Researcher: The target is shikimate kinase from Pseudomonadota.

Target sequence: MIKINKIILLVGLIGSGKTSVGKRLAKKLNLPFIDGDQEIEKAAGLSVIDVFKCFGMEEYRAGEERIMKRLLSGSPCVLASGGGAFVADQTRQLAKKTALTVWLKADIDVLYNRTTGRKRRPFLQCSDSKIKSKLQTYIDAEYPYYSEADIVVETKNEAVDNTVERVLKAITGHINQSPKEKAVS

Starting binder: SKEELFEVIDFIYFYIIDKDVDEAFAESVSKSLLSFISDYIKENGVSAEEAYKLVDKYMYEDFGEAKGNEPYELFYNAFESSFESYFEKLDQ

Modeller: All structures and binding outcomes here are computed, not measured.

Researcher: The first variant changes binder tyrosine 13 to phenylalanine, phenylalanine 25 to glutamate and aspartate 62 to asparagine. Tyr13 hydrogen-bonds to target Thr115's backbone and touches Ile131, Phe25 has no steady contact, and Asp62 salt-bridges target Lys130 and Lys134. With only these differences, would binding stay the same?

Modeller: No, it is predicted to increase, so this becomes the working design. Phe13 rests against target Thr115, and Asn62 hydrogen-bonds to target Lys134. The two salt bridges seem dispensable, though no single mutation can take the credit.

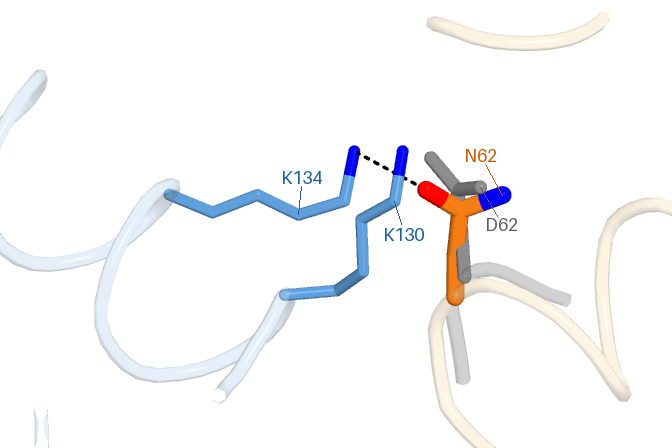
Binder aspartate 62 to asparagine beside target Lys130 and Lys134, with the old side chain gray, the new one orange and target residues blue. Dashes in these pictures mark polar contacts in a single prediction; the text counts only contacts that most of the models share.

Researcher: Next come valine 8 to phenylalanine, phenylalanine 36 to lysine and serine 81 to glutamate. Of these, only Phe36 has a steady partner, target Lys53. Should I worry about binding?

Modeller: No, predicted binding improves, and all three join the working design. Phe8 lies against target Ile49, Phe52 and Lys53, while binder Lys36 keeps its predecessor's contact. The ring plausibly covers this largely nonpolar patch better than valine can.

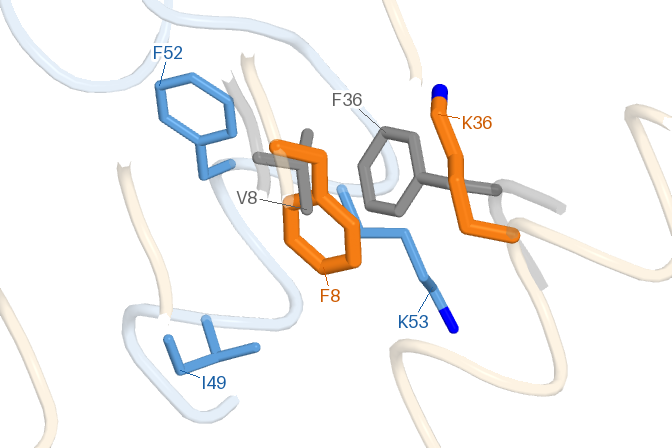
Binder valine 8 to phenylalanine and phenylalanine 36 to lysine, with target Ile49, Phe52 and Lys53.

Researcher: Take phenylalanine 11 to tryptophan, serine 35 to glutamate and asparagine 62 to glutamine. Phe11 touches target Val48, Ile49 and Phe52, Ser35 hydrogen-bonds to target Lys53, and Asn62 touches target Lys134. Harmful or helpful?

Modeller: Harmful, in the prediction. Trp11 additionally reaches target Met57 and Tyr60, and Gln62 reaches target Lys130. Glu35 salt-bridges target Lys53 but sits near the target's Asp50, so charge repulsion or the indole's bulk may outweigh the added contacts.

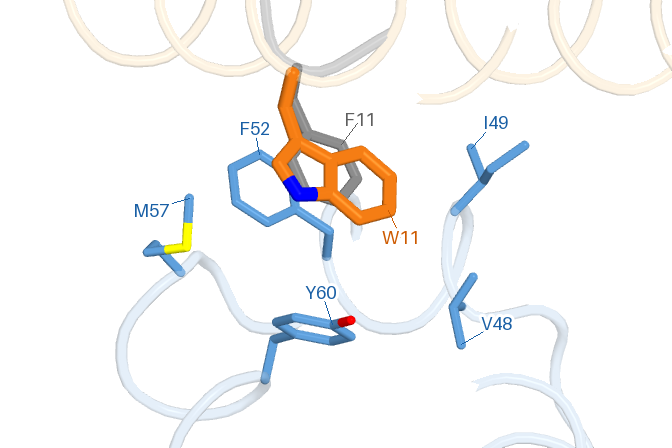
Binder phenylalanine 11 to tryptophan, with target Val48, Ile49, Phe52, Met57 and Tyr60.

Researcher: Consider phenylalanine 8 to glutamine, isoleucine 12 to valine and valine 29 to leucine. All three original residues touch target Ile49. Would binding be unchanged?

Modeller: No, it is predicted to fall sharply. Gln8 keeps only target Phe52, and Val12 scarcely reaches target Ile49, although Leu29 still meets it. Thinner nonpolar cover around that isoleucine is a likely cause.

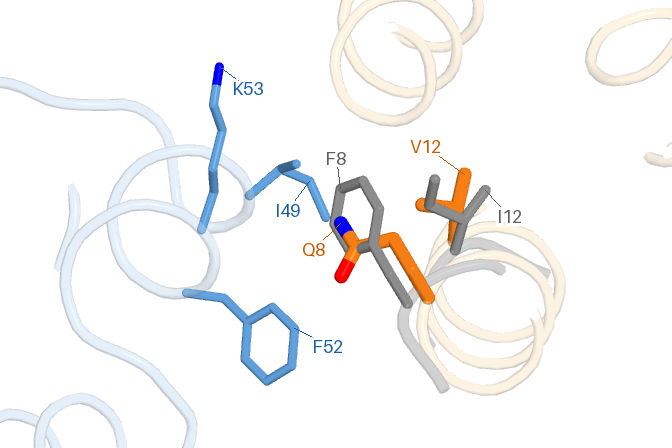
Binder phenylalanine 8 to glutamine and isoleucine 12 to valine, with target Ile49, Phe52 and Lys53.

Researcher: What about phenylalanine 8 to leucine, aspartate 18 to glutamine and phenylalanine 63 to leucine? Phe8 covers the target's Ile49 patch, Asp18 touches target Ile14 and hydrogen-bonds to Gly15's backbone, and Phe63 meets target Ile131 and Lys134. Is there cause for concern?

Modeller: Yes, binding is predicted to worsen. Leu8 misses target Ile49, Gln18 loses the backbone bond, and Leu63 only grazes target Ile131. Leucine may lack the reach of the rings it replaces.

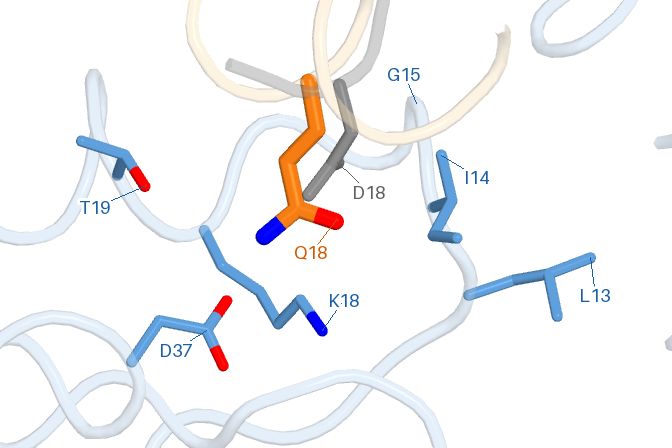
Binder aspartate 18 to glutamine, with target residues including Ile14, Gly15 and Asp37.

Researcher: Now phenylalanine 11 to glycine, tyrosine 15 to phenylalanine and glutamate 65 to lysine. Both original rings touch target Val48 and Ile49, and Glu65 hydrogen-bonds to target Tyr112 and Ser129. Does this help or harm the complex?

Modeller: It is predicted to harm it badly. No reliable bound arrangement emerges, so the new contacts are unknown. Glycine removes a nonpolar anchor and may loosen the helix, while lysine cannot accept hydrogen bonds as glutamate does.

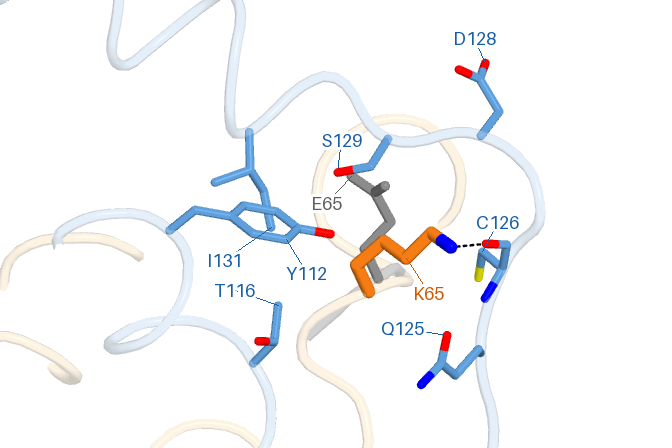
Binder glutamate 65 to lysine, with target residues including Tyr112, Ser129 and Ile131.

Researcher: Suppose the only differences are glutamate 61 to threonine, alanine 66 to proline and lysine 67 to arginine. Glu61 grazes target Lys130, Ala66 brushes target Thr115, Thr116 and Ile131, and Lys67 has no steady partner. Would binding hold level?

Modeller: No, computed binding drops steeply. Thr61 touches target Lys130, but Pro66 and Arg67 make no lasting contact. Binder Phe13 and Phe63 lose target Ile131, and Glu65 loses its hydrogen bond to target Tyr112. Proline, lacking a backbone NH, may distort the binder's third helix.

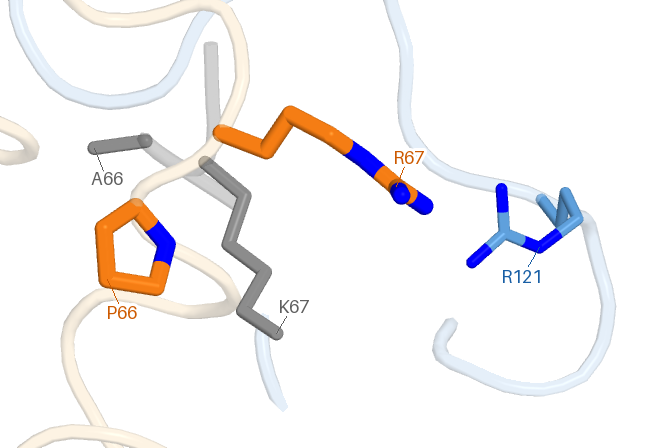
Binder lysine 67 to arginine and alanine 66 to proline, with target Arg121 and the old binder superimposed on the new pose.

Researcher: Then glutamate 7 to alanine, phenylalanine 8 to histidine and phenylalanine 14 to proline. Glu7 and Phe8 share target Phe52, and Phe14 sits among target Ile14, Lys134, Leu135 and Tyr138. Should I be worried?

Modeller: Yes, predicted binding is far worse, with no trustworthy placement from which to read contacts. Proline removes a well-surrounded ring and probably disrupts the binder's first helix, though the other mutations may contribute.

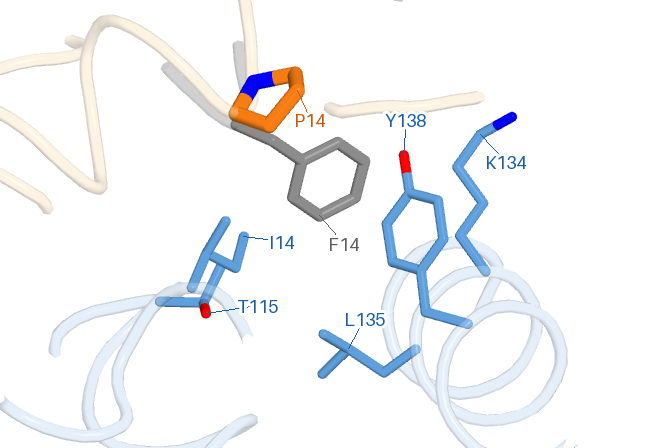
Binder phenylalanine 14 to proline, with target Ile14, Thr115, Lys134, Leu135 and Tyr138.

Researcher: Another variant has phenylalanine 8 to histidine, asparagine 62 to aspartate and lysine 67 to isoleucine. Phe8 spans target Ile49, Phe52 and Lys53, Asn62 touches target Lys134, and Lys67 lacks a partner. Helpful or harmful?

Modeller: Harmful, as modelled. Asp62 regains salt bridges to target Lys130 and Lys134, and Ile67 brushes target Gly117, but His8 misses target Ile49. The smaller, more polar ring probably suits that patch less well.

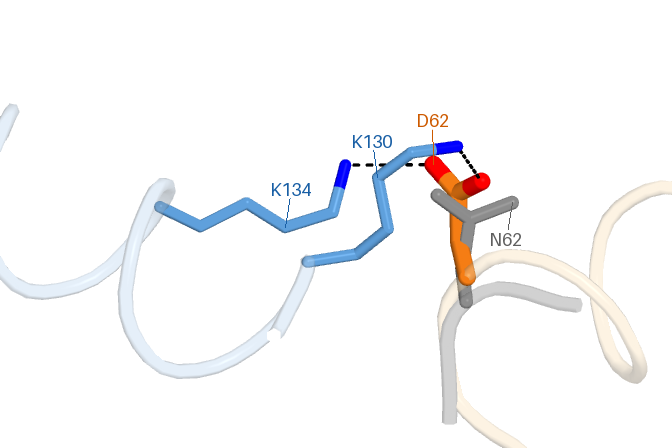
Binder asparagine 62 to aspartate, with target Lys130 and Lys134.

Researcher: How about phenylalanine 8 to tyrosine, phenylalanine 11 to tryptophan and asparagine 62 to aspartate? Both phenylalanines touch target Ile49 and Phe52, and Asn62 meets target Lys134. Would binding remain the same?

Modeller: No, it is expected to decrease. Tyr8 loses target Ile49, although Trp11 adds target Tyr60 and Asp62 pairs with both target lysines. Aromatic character alone may not be enough, since the exact fit seems to matter.

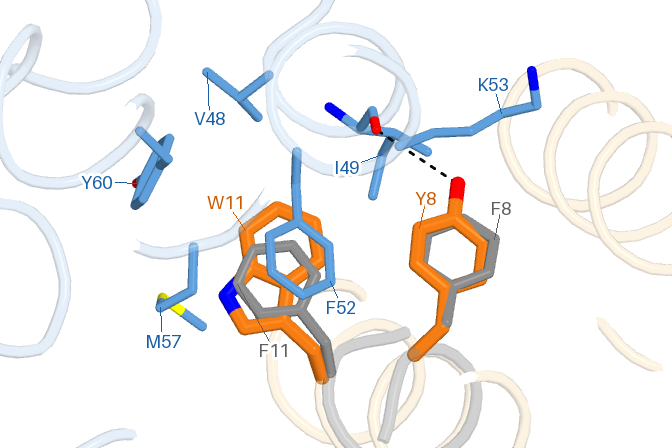
Binder phenylalanine 11 to tryptophan and phenylalanine 8 to tyrosine, with target residues including Ile49, Phe52 and Tyr60.

Researcher: Next are phenylalanine 8 to glutamine, serine 32 to tyrosine and alanine 66 to methionine. Phe8 covers the target's Ile49 patch, Ser32 hydrogen-bonds to target Asp50, and Ala66 skims target Thr115, Thr116 and Ile131. Need I fear for binding?

Modeller: Yes, the predicted loss is large. Gln8 has no steady contact, and the bond to target Asp50 disappears. Tyr32 takes over the patch and Met66 meets target Thr115 and Ile131, but these contacts apparently cannot compensate.

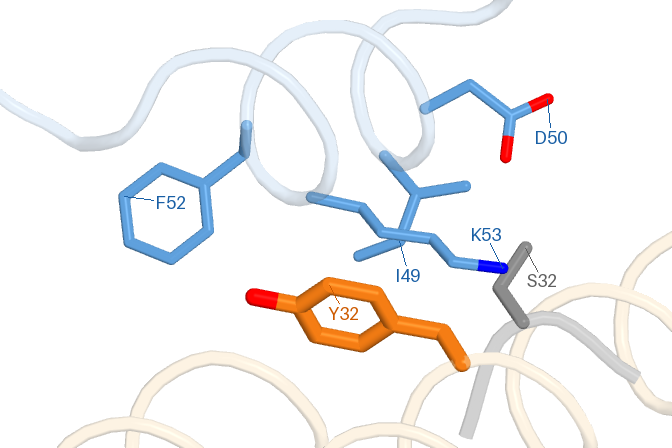
Binder serine 32 to tyrosine, with target Ile49, Asp50, Phe52 and Lys53.

Researcher: Take asparagine 62 to histidine, glutamate 65 to alanine and lysine 67 to arginine. Asn62 touches target Lys134, Glu65 bonds to target Tyr112 and Ser129, and Lys67 has no regular contact. Harmful or helpful?

Modeller: Harmful, by prediction. His62 hydrogen-bonds to target Lys134, and Arg67 stays unengaged. Ala65 touches target Asp128 but loses both hydrogen bonds, which may explain the decline, along with binder Phe63 leaving target Ile131.

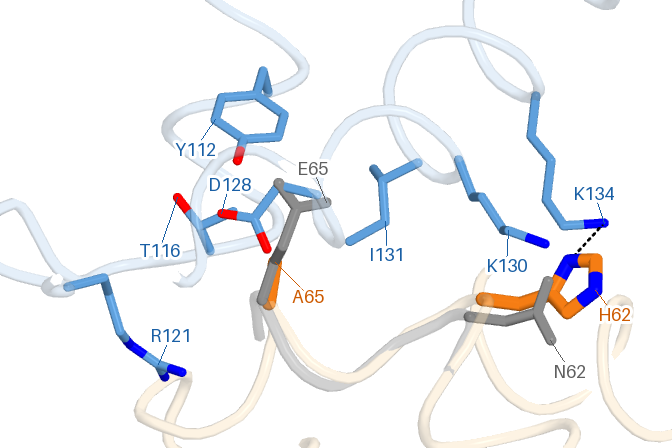
Binder glutamate 65 to alanine and asparagine 62 to histidine, with target residues including Tyr112, Asp128 and Lys134.

Researcher: Consider phenylalanine 11 to tyrosine, aspartate 18 to alanine and lysine 67 to glutamate. Phe11 meets target Val48, Ile49 and Phe52, Asp18 engages target Ile14 and Gly15, and Lys67 has no steady partner. Would these alone leave binding as it is?

Modeller: No, modelled binding is much weaker, and the binder's position is too uncertain to assign contacts. Possible causes include burying a hydroxyl in a nonpolar site and losing Asp18's hydrogen bond.

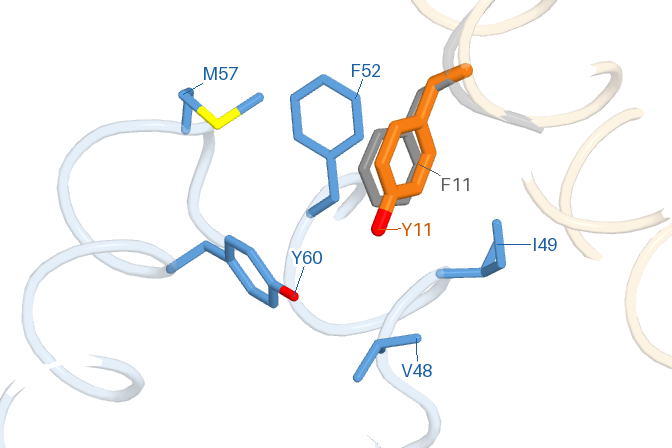
Binder phenylalanine 11 to tyrosine, with target Val48, Ile49, Phe52, Met57 and Tyr60.

Researcher: Now valine 29 to alanine, glutamate 61 to aspartate and lysine 67 to tyrosine. Val29 touches target Ile49, Glu61 grazes target Lys130, and Lys67 is unengaged. Should this worry me?

Modeller: No, binding is predicted to improve, and this becomes the working design. Ala29 only brushes target Ile49, Asp61 still grazes target Lys130, and Tyr67 finds no steady partner, so their contacts do not explain the gain. It may be indirect: binder Asn62 gains target Lys130, and binder Glu65 gains target Thr116 and Ile131.

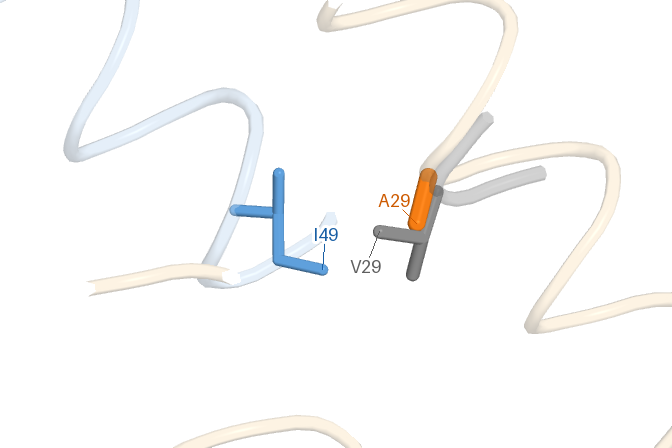
Binder valine 29 to alanine, with target Ile49.

Researcher: What of aspartate 20 to glutamate, serine 30 to alanine and aspartate 61 to glutamate? Asp20 and Ser30 lack steady contacts, and Asp61 skims target Lys130. Helpful or harmful?

Modeller: Neither. The prediction is roughly neutral, so the working design stays. Glu20 salt-bridges target Arg114, while contacts at the other two positions are unchanged. The new charge pair may only repay the cost of displacing water.

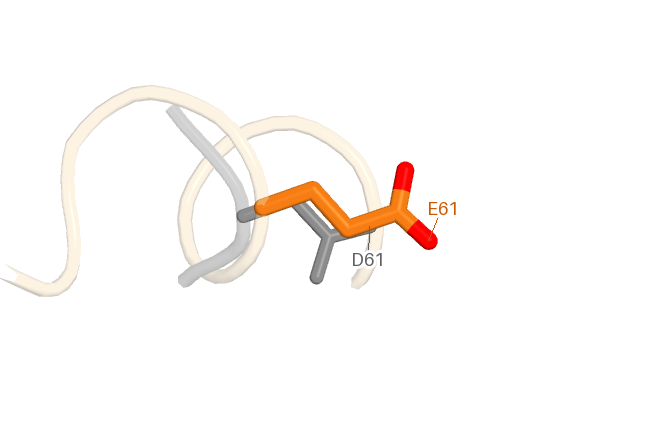
Binder aspartate 61 to glutamate, with no target residue near enough to draw.

Researcher: Which design is best overall?

Modeller: The one carrying Phe8, Phe13, Glu25, Ala29, Lys36, Asp61, Asn62, Tyr67 and Glu81. It is predicted to bind far better than the start, with a confidently modelled interface.

Final binder: SKEELFEFIDFIFFYIIDKDVDEAEAESASKSLLSKISDYIKENGVSAEEAYKLVDKYMYDNFGEAYGNEPYELFYNAFEESFESYFEKLDQ

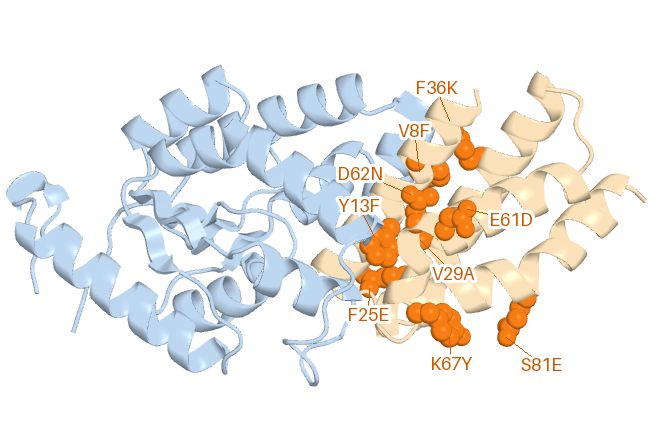
The final complex, with the target pale blue, the binder pale orange and side chains that differ from the start as orange spheres.

Researcher: What does this target want from a binder?

Modeller: The predictions favor an aromatic face on the binder's first helix. Phe8, Phe11 and Tyr15, helped by Ile12, cover the target patch around Val48, Ile49 and Phe52. Phe14 nestles among target Ile14, Lys134, Leu135 and Tyr138, while binder Phe13 and the third helix's Phe63 meet target Ile131.

Around that core they favor well-placed polar groups: Asp10 against target Lys134, Asp18 against target Gly15's backbone, Lys19 against target Asp35 and Asp37, Ser32 and Ser35 against target Asp50 and Lys53, and Glu65 against target Tyr112 and Ser129. Neutral asparagine suffices at binder position 62.

They disfavor replacing Phe8 or Phe11, even with other aromatics, putting proline in the interface helices, and placing an acid beside target Asp50. Extra salt bridges bring no dependable gain. Because every variant combines mutations, each preference for a single residue remains an inference.